# Fitting a nanobody to a phage tail assembly protein

This site asks a binder to handle two kinds of chemistry at once. The target, a phage tail assembly protein from Candidatus Hamiltonella defensa, presents a largely hydrophobic helical face beside strands bearing charged side chains and exposed backbone. Everything said here about structures and binding comes from computation, not measurement.

Target sequence: MKSIALSKPIKVHNETISVLDIQEPTFDQVEKFGIPFSYSERGDMRLDTRSALAYLPELAGIPRSSAQQLALHDVFVASMTLVGFF

Starting nanobody: QVQLVESGGGLVQPGGSLRLSCAASGSFLLVYLMGWYRQAPGEQRESVASMNILGDAKYADSVKGRFTISRDNAKNTVALQMNSLKPEDTAVYYCHADALVGTILRRYWGQGTQVTVSS

Modelled complex:
Amino acid sequence: MKSIALSKPIKVHNETISVLDIQEPTFDQVEKFGIPFSYSERGDMRLDTRSALAYLPELAGIPRSSAQQLALHDVFVASMTLVGFF
Amino acid sequence: QVQLVESGGGLVQPGGSLRLSCAASGSFLLVYLMGWYRQAPGEQRESVASMNILGDAKYADSVKGRFTISRDNAKNTVALQMNSLKPEDTAVYYCHADALVGTILRRYWGQGTQVTVSS
């Protein structure tokens, strides 16, 4: 589990949260959503944002509607945190 | 483009202290990792310390307990407090930042700053 301090709070079930706790992906989640990154020919890491965004509601234990409230900066911090589990 | 501005190098006596600073600027979505490598004459470049955007730090064994890395995410700056300096710490210190530009995470380097520890 990794915790992220949000730059902008979000609402979850009538609560306002400023910290997002991201769990490690399970086998089933990896099967469902795939690997959220790849490497370029030069070895640079390329983020797969479609895959990363699909993981976030499940890994953070929040509804998709709450995840949609995330500031863009916080989305990318969370996505890079997810990449860090692999 | 990502640009790094380094400062704080110099000459110091053994046992002394120096503080290195580095600031990242440019067009990026975030700066994920910031840190320092160093290279002494005739040696390979080696990692010294790094800190990710969450505040997790890593240190080379040779500097643990003597060096402290810190980071200001709002300013995209990183600092390295170097205490109890030894002659073997003499090297060019290179700041790096691993920044997400678009969907690509890439490492960017500063031009380096000389640290010399001599009696």

Numbering is sequential along each chain, without an antibody scheme. The binder's CDR1 lies against the target's helical F76, V77 and M80, while CDR2 reaches V77 and K2. CDR3 touches the helix too and runs along the target strand from D44 to L47. Substitutions are always in the binder, and each variant is built on and compared with the running best, initially the starting nanobody.

## The strand edge and its surroundings

The first variant combines Y to F at position 32, T to V at position 103 and I to Y at position 104. Y32 rests on the target's M80, T103 forms a backbone hydrogen bond with L47, and I104 lies against D44 and R46. It ranks far lower, with no reliable binding pose to show which substitution is responsible.

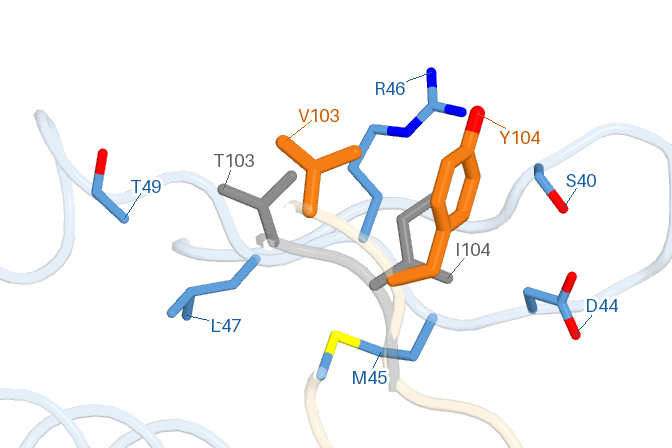
T to V at position 103 and I to Y at position 104, overlaid on the earlier pose near target D44, R46 and L47, with old side chains gray, new ones orange and target residues blue. In every panel, a dashed line is a polar contact in that particular model; the discussion ignores those that don't recur across predictions.

Next, Y to F at position 32 comes with L to I at position 54 and R to I at position 106. Y32 touches the target's M80, L54 touches K2, and R106 forms a salt bridge with D44. The predicted loss is large, and the pose is again uncertain. Both variants so far remove the Y32 hydroxyl, but neither isolates it.

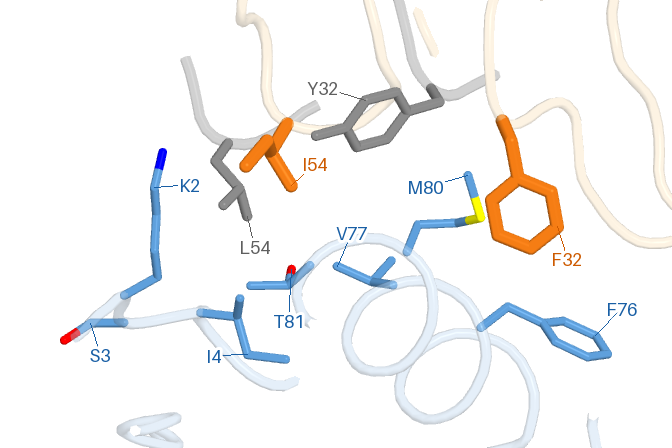
L to I at position 54 and Y to F at position 32, with target K2 and M80.

I to W at position 104 alone replaces the side chain lying over the target's D44 and R46. The modelled interaction gets stronger, and this becomes the running best. W104 keeps those neighbors and adds S40 and M45, while the binder's L100 picks up L47. The broad indole probably covers strand surface that isoleucine cannot reach.

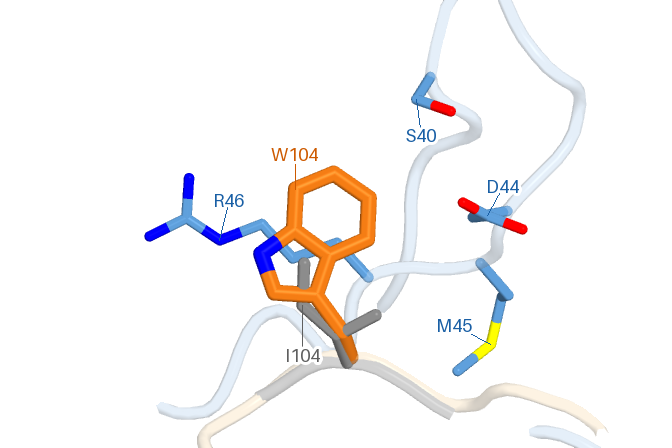
I to W at position 104, with target S40, D44, M45 and R46.

## The helical face

L to F at position 30, I to T at position 53 and L to F at position 54 come together. L30 sits against the target's F76, V77 and M80, I53 against V77, and L54 against K2 and T81. The variant ranks much lower and yields no dependable pose. Added bulk or a hydroxyl beside V77 could each disturb the packing.

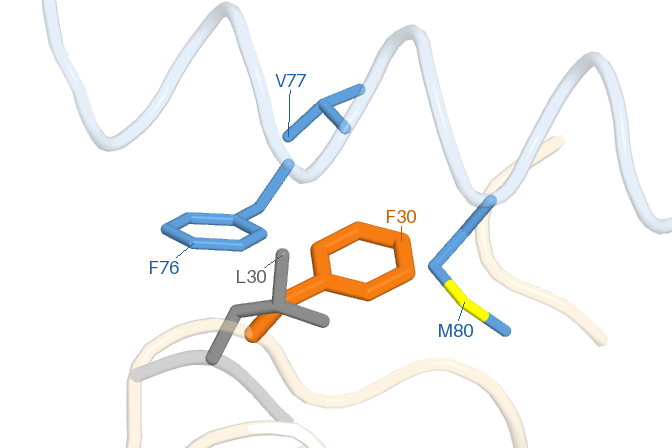
L to F at position 30, with target F76, V77 and M80.

L to A at position 29 trims a side chain that leans on the target's F76. The result is predicted to bind more weakly. A29 still touches the ring, but presumably buries less of it.

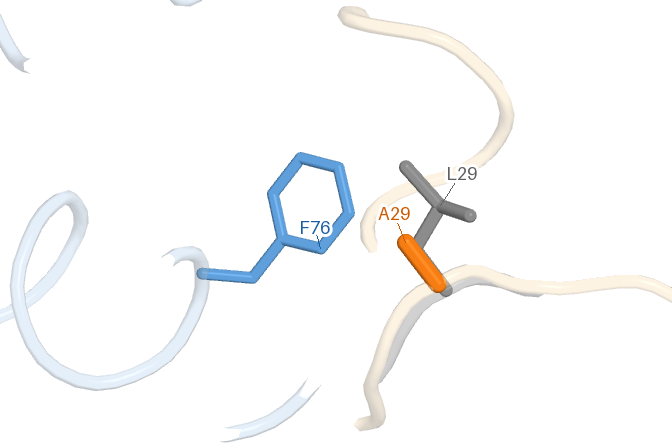
L to A at position 29, with target F76.

L to I at position 30 changes only the branching of the residue facing the target's F76, V77 and M80. The predicted loss is large, and no convincing pose remains. Since size and hydrophobicity are essentially unchanged, shape seems to matter here, perhaps because a branch next to the backbone fits poorly.

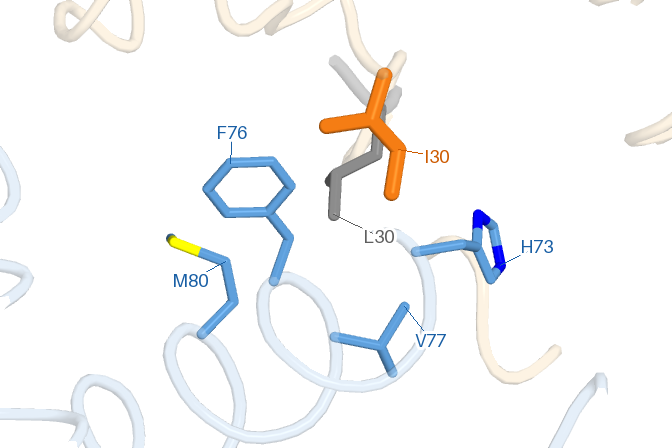
L to I at position 30, with target H73, F76, V77 and M80.

L to F at position 100 puts a ring where leucine meets the target's L47, F76 and M80. The ranking is about the same, so L100 stays. F100 adds M45, and the binder gains contacts elsewhere with L72, H73 and I4, but its L30 leaves F76 and V77. The gains and losses may simply cancel.

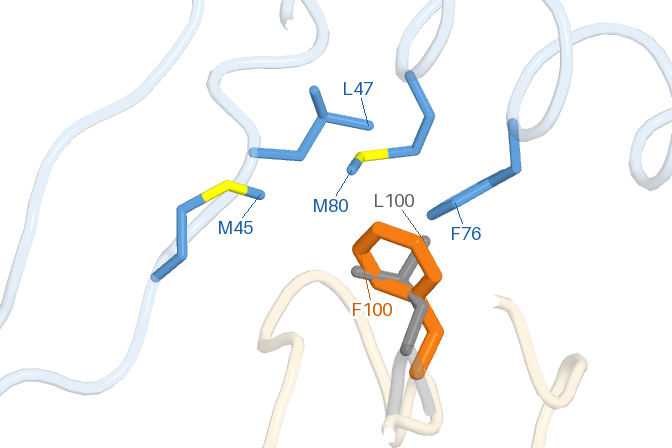
L to F at position 100, with target M45, L47, F76 and M80.

L to F at position 100 returns with L to S at position 30 and L to P at position 105. L100 and L30 share the target's F76 and M80, while L105 touches M45 and M80 and forms a backbone hydrogen bond with M45. The modelled interaction gets far weaker, with no settled pose. Serine gives up hydrophobic surface and proline lacks a backbone NH, so either could contribute.

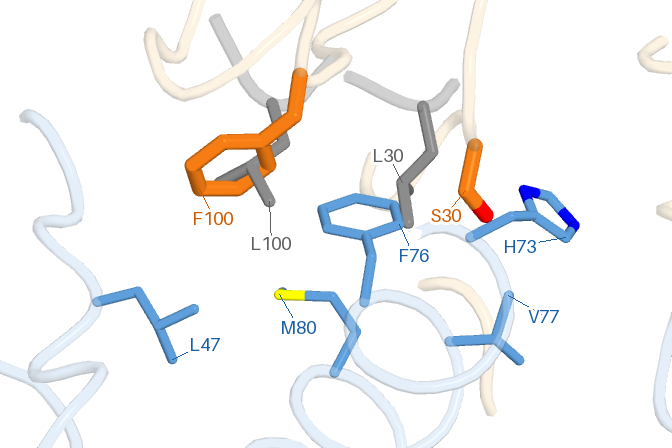
L to F at position 100 and L to S at position 30, with target L47, F76, V77 and M80.

Another variant makes L to H at position 30, L to Q at position 54 and T to Y at position 103. The leucines cover the target's helix and K2, and T103 now hydrogen-bonds to R46 as well as the L47 backbone. It ranks far lower and cannot be placed reliably. Making both leucines polar is a plausible cause, though the tyrosine is not cleared.

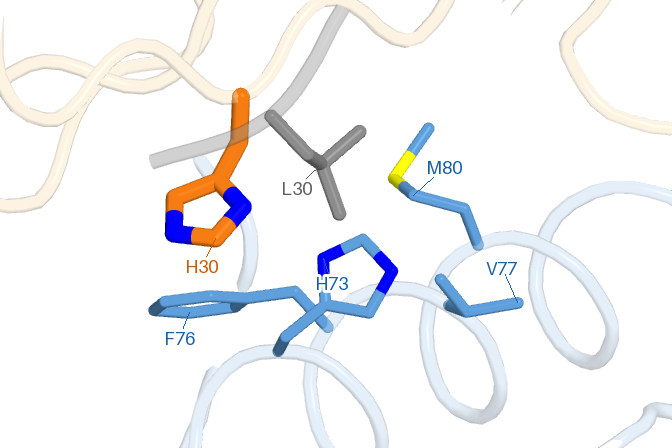
L to H at position 30, with target H73, F76, V77 and M80.

L to M at position 30, I to V at position 53 and L to Y at position 100 alter residues that together cover the target's L47, F76, V77 and M80. A large predicted loss follows, without a trustworthy pose. Keeping these side chains mostly hydrophobic appears not to be enough.

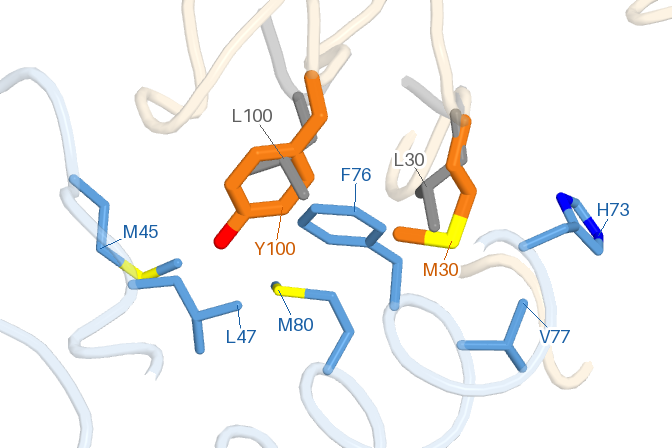
L to Y at position 100 and L to M at position 30, with target L47, F76, V77 and M80.

## Where helix and strands meet

L to A at position 29 now joins Y to W at position 32 and T to V at position 103. L29 touches the target's F76, Y32 touches M80, and T103 hydrogen-bonds to R46 and L47. This variant ranks higher, and all three substitutions carry forward. A29 stays on F76, W32 spans M80 and T81, and V103 lies against R46 while keeping the backbone bond to L47. Alanine alone was a predicted loss, so the benefit probably comes from W32, V103 or the combination.

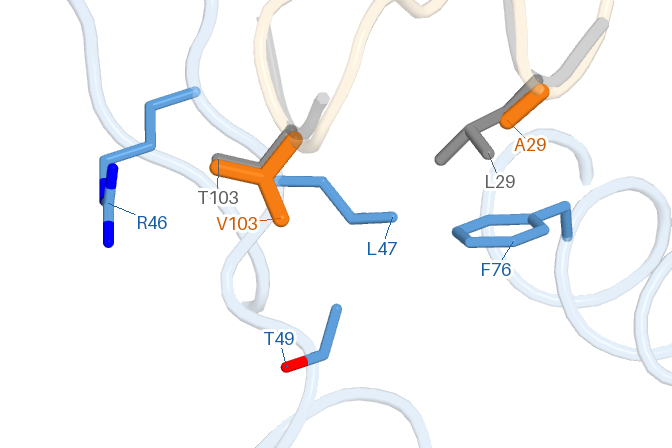
T to V at position 103 and L to A at position 29, with target R46, L47 and F76.

The next substitutions are A to D at position 29, G to D at position 102 and W to I at position 104. A29 touches the target's F76, G102 only grazes it, and W104 spreads across S40 and D44 to R46. The ranking hardly moves, and the running best is kept. D29 still meets F76, D102 finds no consistent partner, and I104 gives up S40 and M45. The contacts do not explain why losing the tryptophan costs so little here.

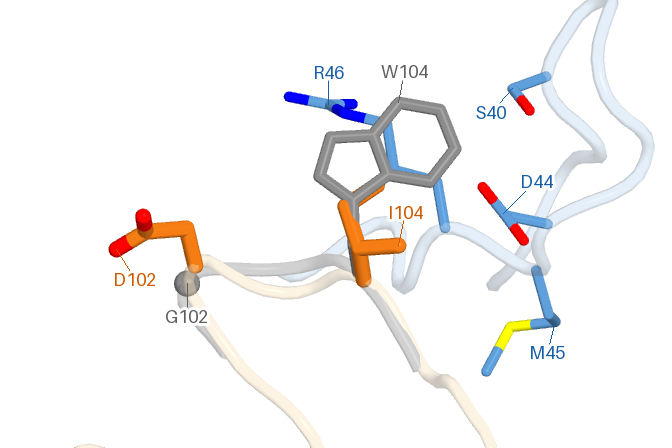
W to I at position 104 and G to D at position 102, with target S40, D44, M45 and R46.

L to Y at position 30 replaces a leucine now resting on the target's F76 and V77. The variant is predicted to bind much more weakly. Y30 touches H73 and F76 and hydrogen-bonds to the H73 backbone, but leaves V77. Neighboring contacts shift, with the binder's A29 losing F76. The new bond apparently cannot pay for the disturbed packing.

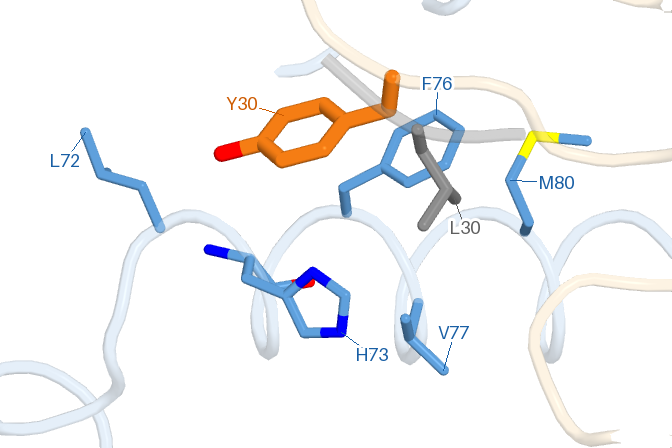
L to Y at position 30, with target H73, F76 and V77.

## The charged margins and the helix between them

W to Y at position 32 accompanies D to I at position 56 and R to D at position 106. W32 covers the target's M80 and T81, while D56 and R106 form salt bridges with K2 and D44. The modelled interaction gets much weaker, and the pose is unresolved. Both bridges are removed and an acid would face D44, though the smaller ring may also matter.

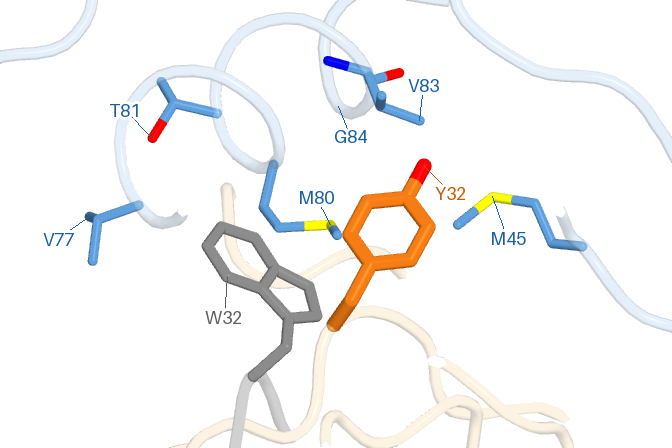
W to Y at position 32, with target M80 and T81.

I to V at position 53, D to E at position 56 and R to Y at position 106 change the residue on the target's V77 and the salt-bridge partners of K2 and D44. The result is a predicted gain and the new running best. V53 retains V77, E56 both bridges to and packs against K2, and Y106 rests on D44. The binder's L54 gains I4, and L100 trades L47 for M80. No substitution can be credited individually, but the D44 salt bridge appears dispensable in this setting.

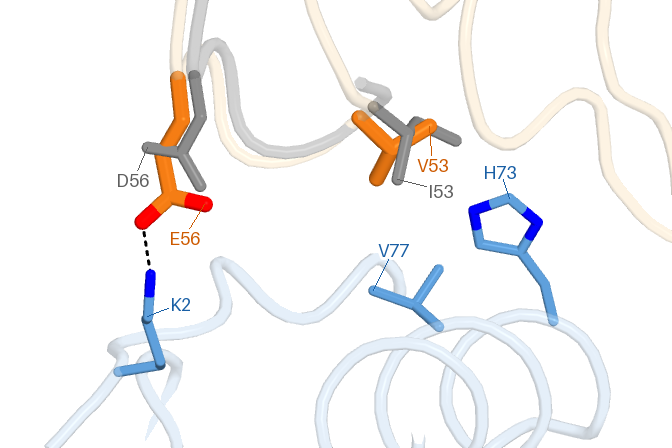
I to V at position 53 and D to E at position 56, with target K2 and V77.

L to W at position 30, L to Y at position 54 and L to M at position 105 follow. L30 touches the target's F76 and V77, L54 touches K2, I4 and T81, and L105 touches M45 and M80. The variant ranks far lower, with no credible pose. The large rings may crowd the interface, but that is a guess.

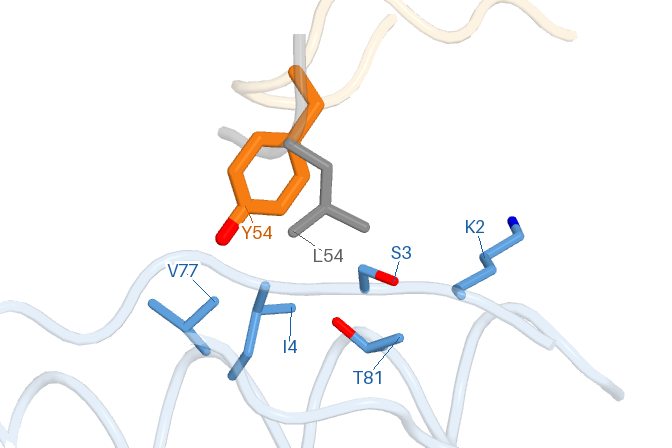
L to Y at position 54, with target K2, I4 and T81.

L to E at position 30 brings a charge to the spot against the target's F76 and V77. Predicted binding is much weaker. Like tyrosine, E30 hydrogen-bonds to H73 and keeps F76 but leaves V77, and the binder's A29 again loses F76. A polar bond seems a poor exchange for leucine's fit.

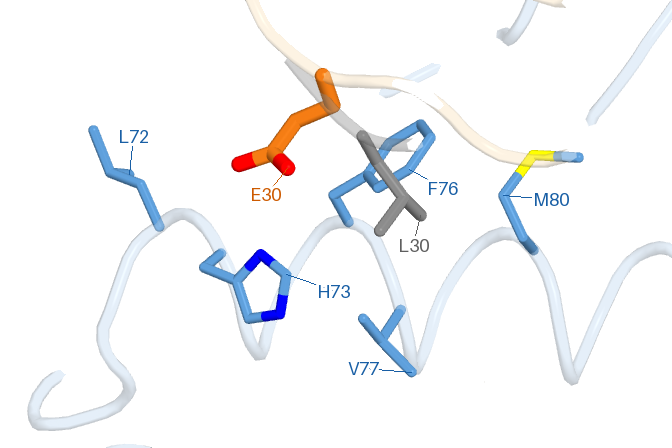
L to E at position 30, with target H73, F76 and V77.

W to Y at position 32 alone restores the original residue over the target's M80. The predicted loss is large, and no clear pose emerges. Tyrosine served in earlier designs, so this binder seems to have come to depend on the indole's broader surface.

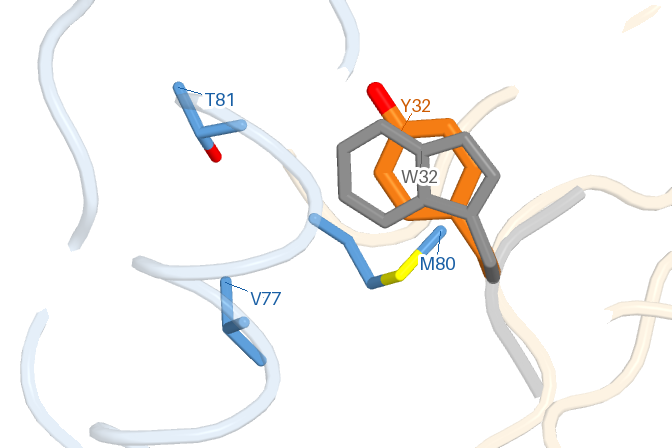
W to Y at position 32, with target V77, M80 and T81.

## What the target asks of a binder

The overall best carries A29, W32, V53, E56, V103, W104 and Y106. It ranks far higher than the starting nanobody, and its predicted interface is confident.

Final nanobody: QVQLVESGGGLVQPGGSLRLSCAASGSFALVWLMGWYRQAPGEQRESVASMNVLGEAKYADSVKGRFTISRDNAKNTVALQMNSLKPEDTAVYYCHADALVGVWLYRYWGQGTQVTVSS

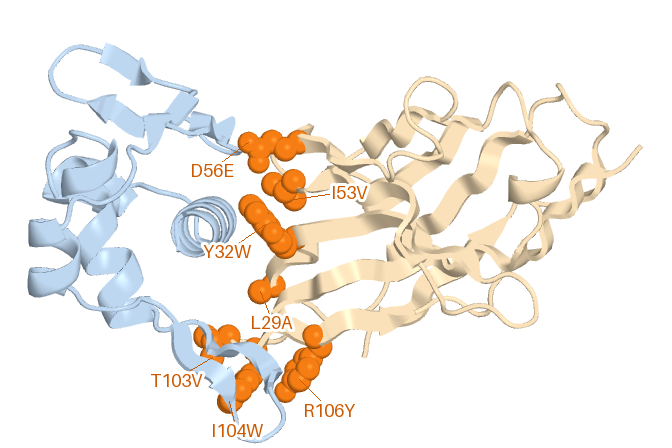
The final complex, with the target pale blue, the binder pale orange and side chains that differ from the start as orange spheres.

On the helix, the predictions favor leucine at binder position 30 against the target's F76 and V77, and tryptophan at 32 over M80. Position 100 accepts leucine or phenylalanine, 53 works with a small branched hydrophobe, and 29 is more forgiving.

Along the strand, they favor keeping the backbone bonds from binder positions 103 and 105 to the target's L47 and M45. Tryptophan at 104 can help, depending on context, and 106 need not be charged. Near the target's K2, the best design has leucine at 54 and an acid at 56, although neither is tested alone.

The clearest things to avoid are shrinking W32 in the finished design and replacing L30. Every variant that changes that leucine ranks far lower, even those that gain a hydrogen bond.